The target is an RNA polymerase sigma-70 region 4 domain-containing protein from Lactobacillaceae.

Target sequence: MMPNLTYRERMTIQLLRNKRAGLQPSTQQAIANKFGLSKMYVSSIVAEKQHGKKSDEWRKKFVAYAGME

Starting nanobody, numbered sequentially along the chain: QLQLQESGPGLVKPSETLSLTCTVSGGSVSDDFILWGWIRQPPGKGLEWIGHILVGIFTRYNPSLENRVTISVDTSKNQFSLKLSSVTAADTAVYYCARWDPWRVSYVEVNFDYRGQGTLVTVSS

In silico complex, binder last:
């Protein structure tokens, strides 16, 4: 059975898709700007290096903003 | 219409490298942000994912094989390839190249939407 795509893989694909379509966000920096976060923090959340209730909430918000739903 | 065709030796000796090529026709291996990859089915067993590639972006391999497997792409020939080193009898299987469209409605389940007809590779002395 094939594995599901990881969160990092799905976000990477969605940002590339947005970039091709001329849509925002097209980069993790754009996500950081939207939510007032550092790019470093966003990167750590996307790579699933941050754990806990707050980072889980951020990952859901990033999903919604990026159009991954 | 998009077609995938596996090619390569059907018989490989133990400890050698299994090498297969997938030729893509009716589409481009580098187009549309598509995942390309390899799966296999050992005799009497279910399908096993080997790995996949998003050309120029990322590659991911089955952890059980990752130290022996390489997937590569030749965009000029519209092909992608599998190399599996140090094979044993356990690597005997029908090998399929496959295409996955990550833009399908559900990201929870990654299903291939095209695959080749499969090629049997037997590892035997």

Every structure and effect on binding here is computed rather than measured.

## Mutant 1: positions 33 and 109

The binder swaps p.Phe33Glu and p.Glu109Asn replace a CDR1 ring lying against target Leu16 and Arg20 and a CDR3 glutamate grazing target Asn4. Together they produce predicted binding equivalent to the start, which remains the working design. Glu33 loses Leu16 but forms a salt bridge with Arg20, possibly an even trade, while Asn109 stays peripheral.

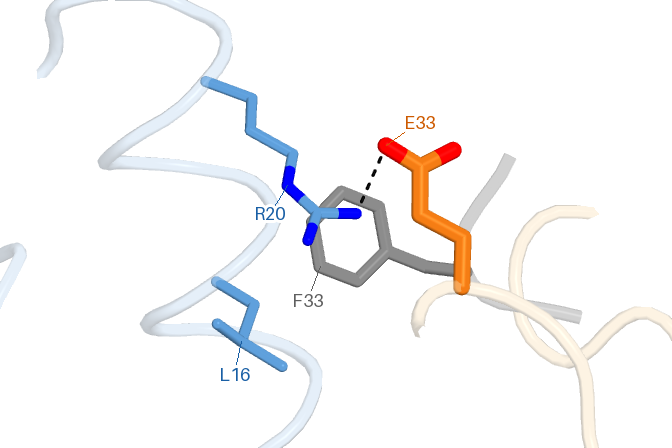
The p.Phe33Glu swap beside target Leu16 and Arg20, with the old side chain gray, the new one orange and target residues blue. Only one of the repeated predictions is pictured each time, with dashes for its possible hydrogen bonds; only those that persist from model to model count as bonds in the text.

## Mutant 2: position 60

In CDR2, p.Arg60Leu removes an arginine that pairs with target Glu9, rests on Thr6 and hydrogen-bonds to the Asn4 backbone. The prediction is a poorer binder than the working design. No reliable pose emerges, but leucine could make neither polar bond.

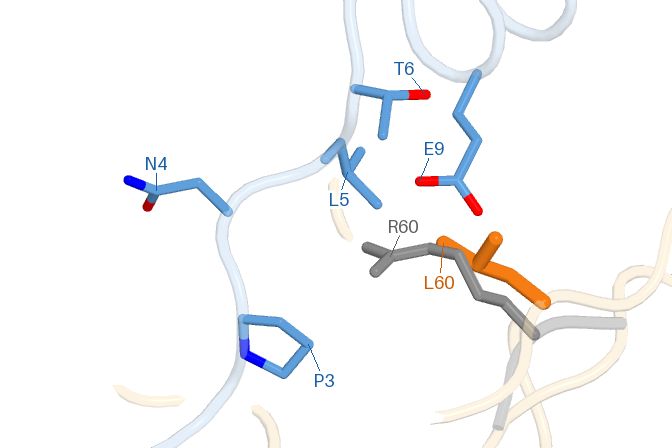
The p.Arg60Leu swap with target Asn4, Thr6 and Glu9.

## Mutant 3: position 58

The swap p.Phe58Val shrinks a CDR2 side chain covering Glu9, Thr12 and Ile13 on the target helix. This variant's modelled binding is weaker than the working design's. Its placement is uncertain, though valine is probably too short to span that patch.

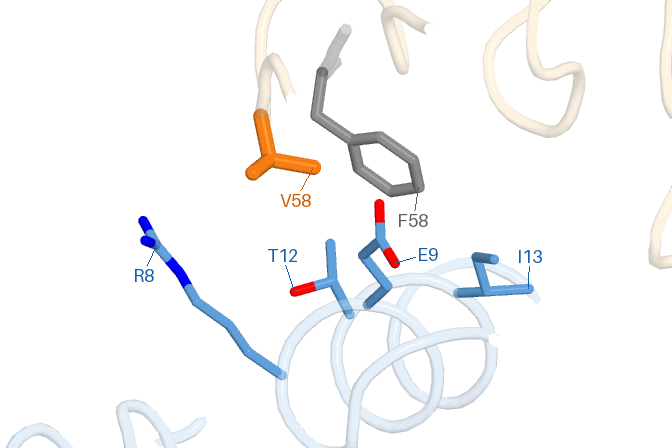
The p.Phe58Val swap with target Glu9, Thr12 and Ile13.

## Mutant 4: position 32

In CDR1, p.Asp32Trp replaces an aspartate salt-bridged to target Arg20. Predicted binding holds steady, and the swap is not kept. Tryptophan only brushes Arg20, and binder Val108 loses its backbone hydrogen bond to target Asn4, so neither bond seems essential here.

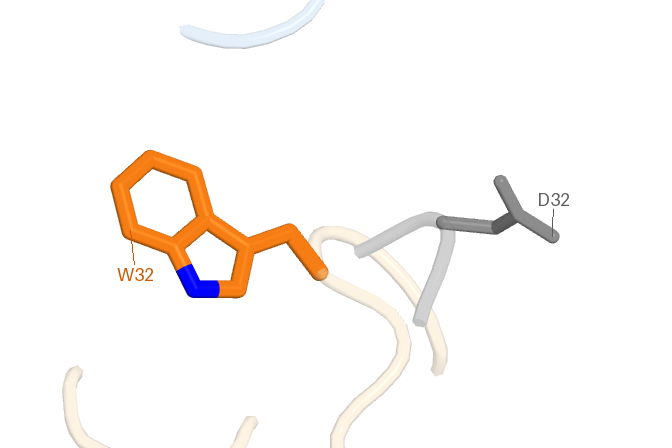
The p.Asp32Trp swap, with the old binder overlaid on the new pose and no target residue near enough to draw.

## Mutant 5: position 60

With p.Arg60Lys, the binder keeps a positive charge where arginine engages target Asn4, Thr6 and Glu9. The complex is predicted to form less readily. There is no trustworthy pose, but charge alone appears insufficient, perhaps because arginine's broad guanidinium group can bond to two partners at once.

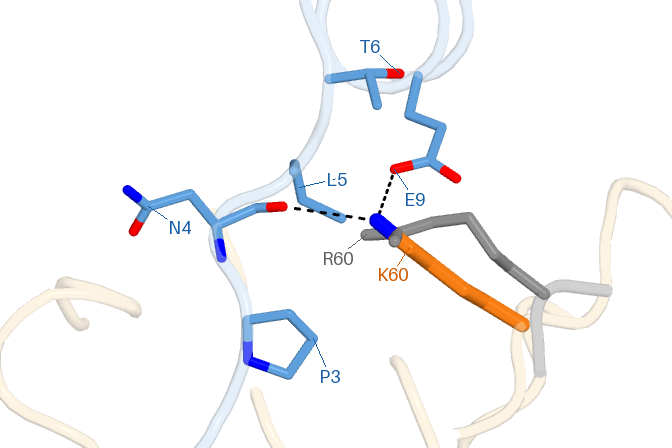
The p.Arg60Lys swap with target Asn4, Thr6 and Glu9.

## Mutant 6: positions 33 and 107

Here p.Phe33Trp enlarges the ring on target Leu16 and Arg20, while p.Tyr107Leu replaces a CDR3 tyrosine that leans on target Arg10 and hydrogen-bonds to Gln14. The modelled interaction is about as strong as before, and neither swap is kept. Trp33 retains only Arg20, Leu107 meets target Ile13, and binder Val108 loses its bond to Asn4. The new hydrophobic contact may offset the losses.

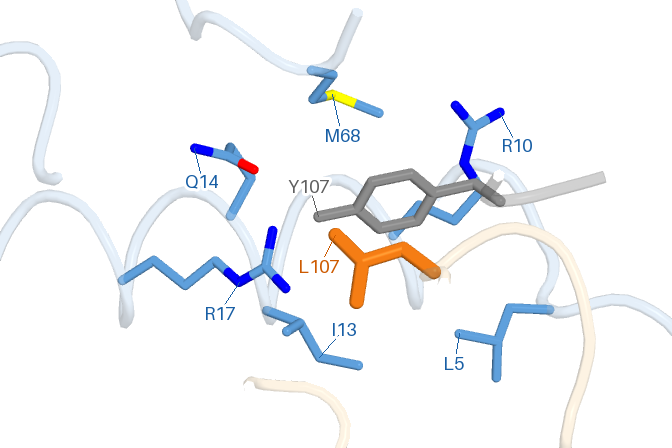
The p.Tyr107Leu swap with target Arg10, Ile13 and Gln14.

## Mutant 7: position 103

In CDR3, p.Trp103Arg replaces an indole lying on target Ile13 and Arg17. It produces equivalent predicted binding, so Trp103 stays. Arginine hardly reaches Arg17, binder Tyr107 lets go of target Gln14, and target Met2 shifts from binder Trp100 to Ile39. The indole's packing seems dispensable in this setting.

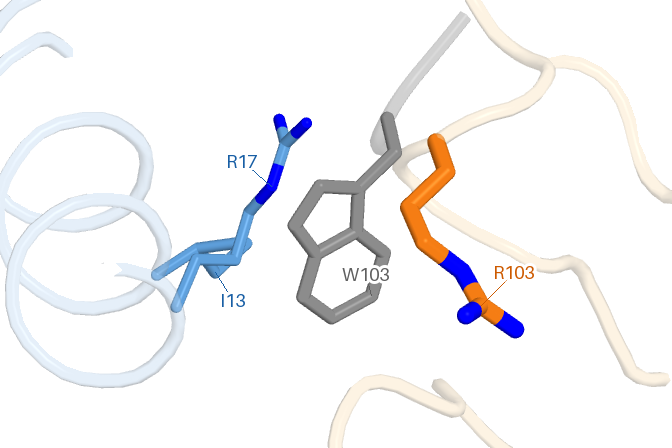
The p.Trp103Arg swap with target Ile13 and Arg17.

## Mutant 8: position 32

The swap p.Asp32Tyr puts another aromatic in place of the acid paired with target Arg20. The result is predicted to be on par with the working design, which stands. Tyrosine merely skims target Leu16, again suggesting that this salt bridge contributes little.

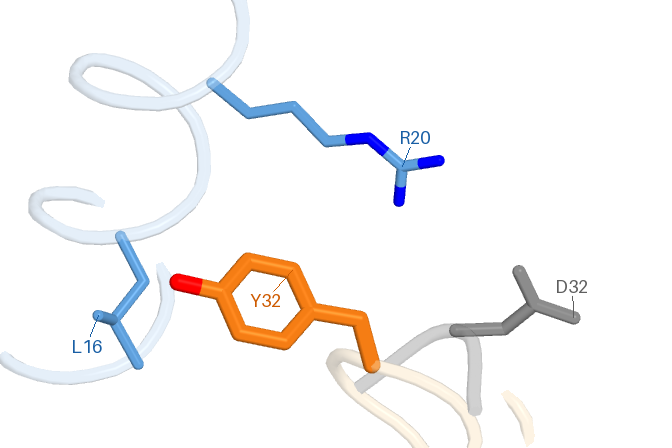
The p.Asp32Tyr swap near target Leu16 and Arg20, with the old binder overlaid on the new pose.

## Mutant 9: positions 102 and 110

Two CDR3 swaps, p.Pro102Leu and p.Val110Ile, change a proline on target Ile13 and a valine on target Met2 and Leu5. This variant's computed binding is far stronger, and it becomes the working design.

Leu102 keeps Ile13, and its backbone hydrogen-bonds to target Arg17. Ile110 nestles against target Pro3 and Leu5, and main-chain hydrogen bonds now join it to Pro3 and binder Val108 to Leu5. Binder Ile39 takes over Met2 from Trp100, while Tyr107 leaves target Arg10 and Gln14. Backbone pairing with the target's N-terminal loop plausibly drives the gain, though neither swap can be credited alone.

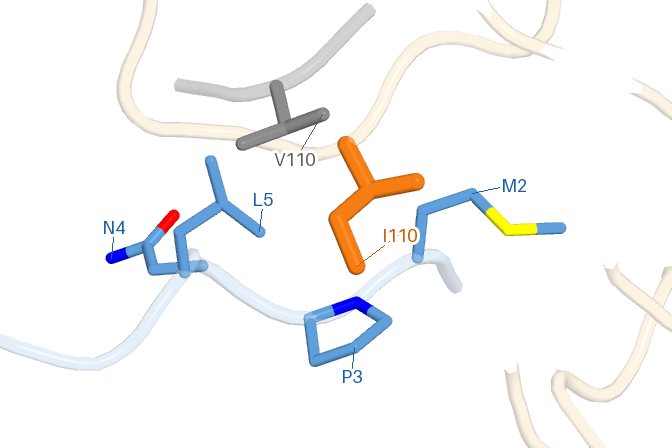
The p.Val110Ile swap with target Met2, Pro3, Asn4 and Leu5.

## Mutant 10: position 33

The swap p.Phe33Leu replaces a ring that now touches target Leu16, Arg17 and Arg20. Predicted binding is higher, and the swap is carried forward. Leucine keeps those partners, while binder Asp31 and Asp32 gain salt bridges to Arg20. The smaller hydrophobe may let CDR1 settle better against the helix.

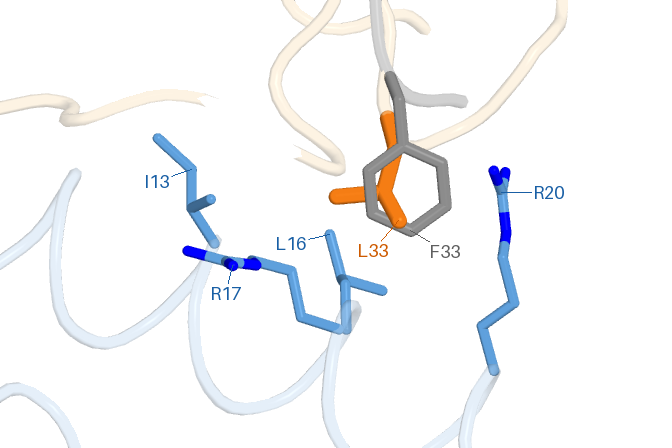
The p.Phe33Leu swap with target Leu16, Arg17 and Arg20.

## Mutant 11: position 33

Next, p.Leu33Gln offers an amide to that same patch of target Leu16, Arg17 and Arg20. The complex is expected to form far less readily, so leucine stays. Glutamine holds only Arg20, presumably a poor match for the nonpolar surface. Glutamate and tryptophan give up Leu16 without evident cost, but in paired swaps on the starting design, so this packing may matter more with the altered CDR3.

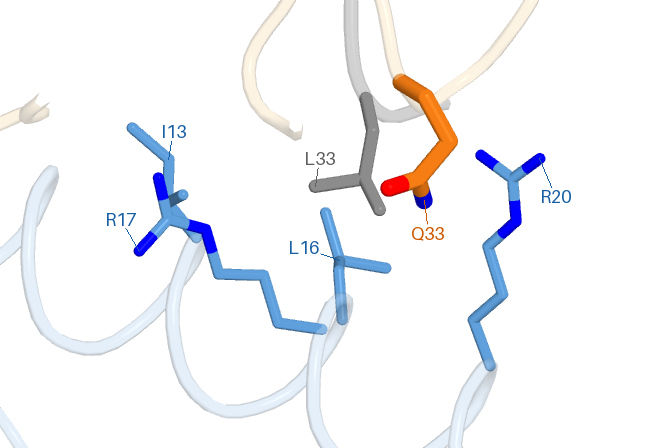
The p.Leu33Gln swap with target Leu16, Arg17 and Arg20.

## Mutant 12: position 107

In the current working design, Tyr107 contacts target Leu5, Arg10 and Arg17 and again hydrogen-bonds to Gln14; p.Tyr107Phe removes its hydroxyl. The predicted interaction is undermined. The ring loses Gln14 and gains target Ile13, while binder Val108 and Ile110 lose their main-chain bonds. That disturbed pairing may matter more than the bond to Gln14.

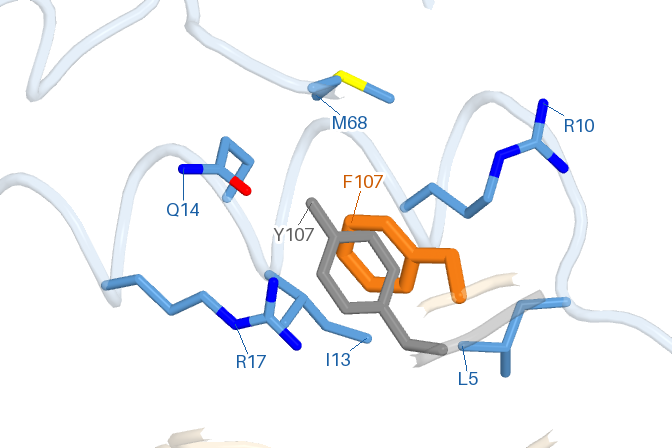
The p.Tyr107Phe swap with target Leu5, Arg10, Ile13, Gln14 and Arg17.

## Mutant 13: position 58

With p.Phe58Thr, a small polar residue replaces the ring over target Glu9, Thr12 and Ile13. This produces much looser modelled binding. Threonine reaches only Glu9, and the bonds from binder Asp31 to target Arg20 and binder Leu47 to target Met1 disappear. As with valine, the likely problem is too little hydrophobic bulk.

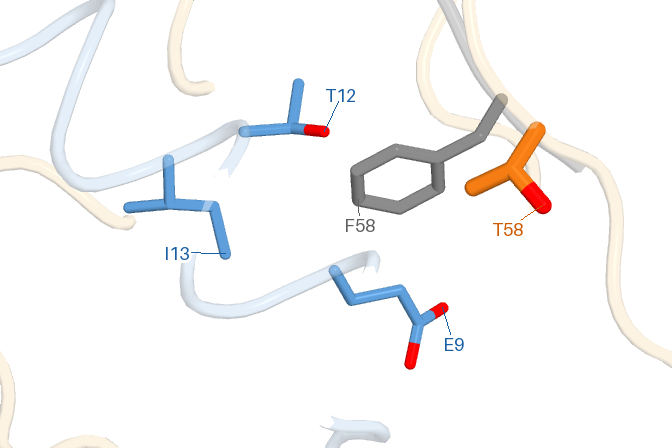
The p.Phe58Thr swap with target Glu9, Thr12 and Ile13.

## Mutant 14: positions 107 and 110

The swaps p.Tyr107Arg and p.Ile110Asp put charges where tyrosine meets target Leu5, Arg10, Gln14 and Arg17 and isoleucine meets Pro3 and Leu5. The prediction is a poorer binder. Arg107 only grazes target Glu69, and Asp110 target Met2. Arginine may be repelled by the target's arginines, and aspartate suits a nonpolar site badly, but their effects cannot be separated.

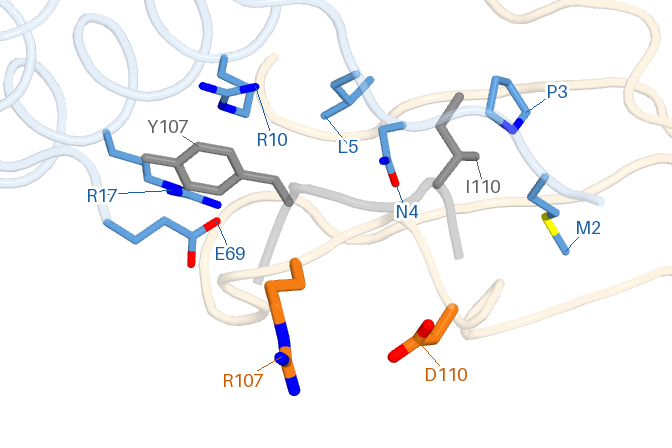
The p.Tyr107Arg and p.Ile110Asp swaps with target Met2, Pro3, Leu5, Arg10, Arg17 and Glu69.

## Mutant 15: position 60

The swap p.Arg60Tyr sets a ring where arginine bridges target Asn4 and Glu9 beside Thr6. This variant's predicted binding is far weaker than the working design's. Tyrosine still lies on Thr6 and Glu9 but makes neither polar bond, and binder Phe58 and Val108 lose target Ile13 and the bond to Leu5, respectively. Packing apparently cannot replace arginine's bonding.

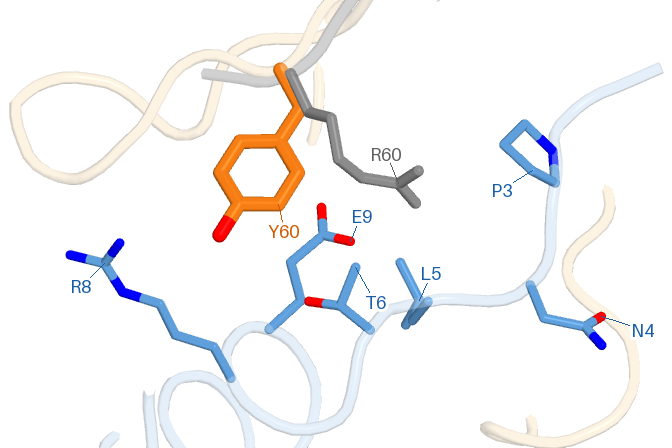
The p.Arg60Tyr swap with target Asn4, Thr6 and Glu9.

## Mutant 16: positions 57 and 110

Here p.Ile57Thr alters a CDR2 contact with target Leu16, and p.Ile110Leu reshapes the side chain on target Pro3 and Leu5. Computed binding is lower. Thr57 moves to target Thr12, Leu110 keeps only Leu5, and the main-chain bonds to Pro3 and Leu5 are lost. Isoleucine's beta branch may favor the extended backbone needed for pairing, although Thr57 could also be responsible.

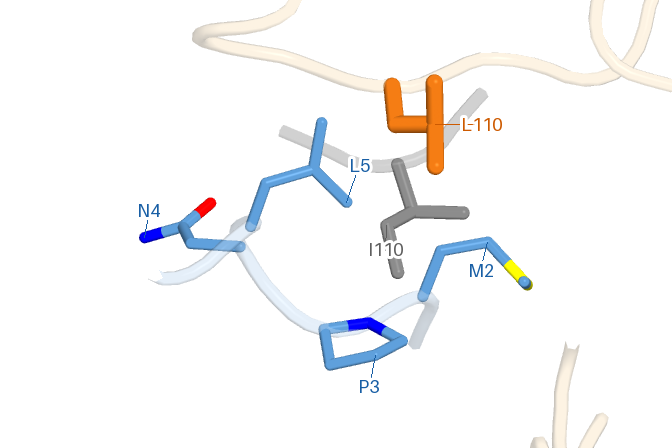
The p.Ile110Leu swap with target Pro3 and Leu5.

## Mutant 17: position 107

The swap p.Tyr107Ser removes the ring that touches target Leu5, Arg10 and Arg17 and carries a hydroxyl to Gln14. The complex is predicted to form more readily, and this becomes the working design. Serine just brushes Leu5 and nothing is gained elsewhere, so the contacts do not explain the improvement. Unlike phenylalanine, it does leave the neighboring backbone pairing intact.

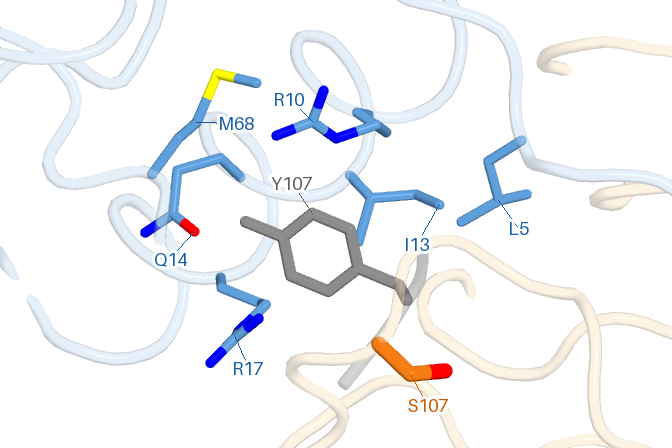
The p.Tyr107Ser swap with target Leu5, Arg10, Gln14 and Arg17.

## Mutant 18: position 108

In CDR3, p.Val108His replaces a valine that rests on target Arg10 and pairs with the Leu5 backbone. The modelled interaction is undisturbed, and valine stays. Histidine makes the same contacts, as one might expect if this position works mainly through its backbone.

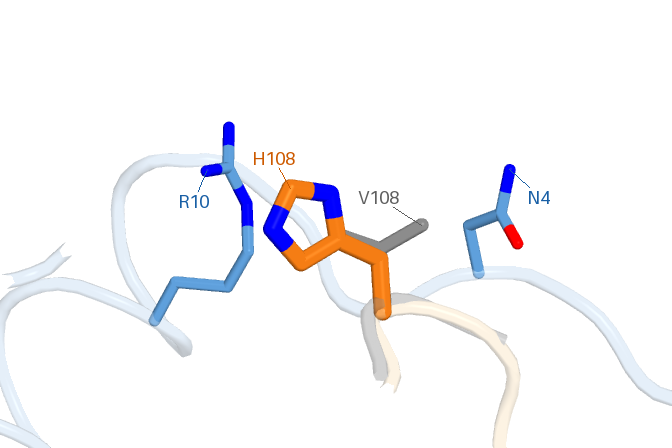
The p.Val108His swap with target Asn4 and Arg10.

## The resulting design

The best design overall is mutant 17, carrying p.Phe33Leu, p.Pro102Leu, p.Tyr107Ser and p.Val110Ile. Its predicted binding is far stronger than the start's, and its interface is modelled with confidence.

Final sequence: QLQLQESGPGLVKPSETLSLTCTVSGGSVSDDLILWGWIRQPPGKGLEWIGHILVGIFTRYNPSLENRVTISVDTSKNQFSLKLSSVTAADTAVYYCARWDLWRVSSVEINFDYRGQGTLVTVSS

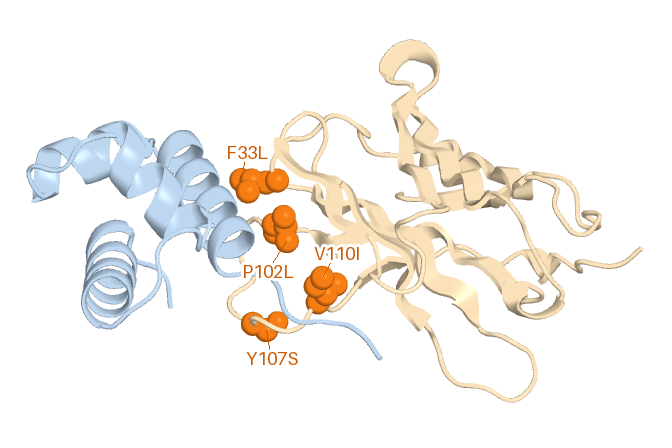
The whole final complex, with the target pale blue, the binder pale orange and side chains that differ from the start as orange spheres.

## What this target wants

The predictions favor a binder that holds both the target's helix and its N-terminal loop. In CDR2, they favor arginine at 60 to link target Glu9 with the Asn4 backbone, and phenylalanine at 58 to cover Thr12 and Ile13. In CDR1, they favor a compact hydrophobe, leucine, at 33 against target Leu16, Arg17 and Arg20. In CDR3, they favor Leu102 together with Ile110, backbone pairing from 108 and 110 to target Leu5 and Pro3, and a small serine at 107.

Binder positions 32, 103 and 108 tolerate the swaps tried. The changes to avoid, by these predictions, are leucine, tyrosine or even lysine at 60, small residues at 58, glutamine at 33, and swaps around 107 and 110 that loosen the hold on the target's loop.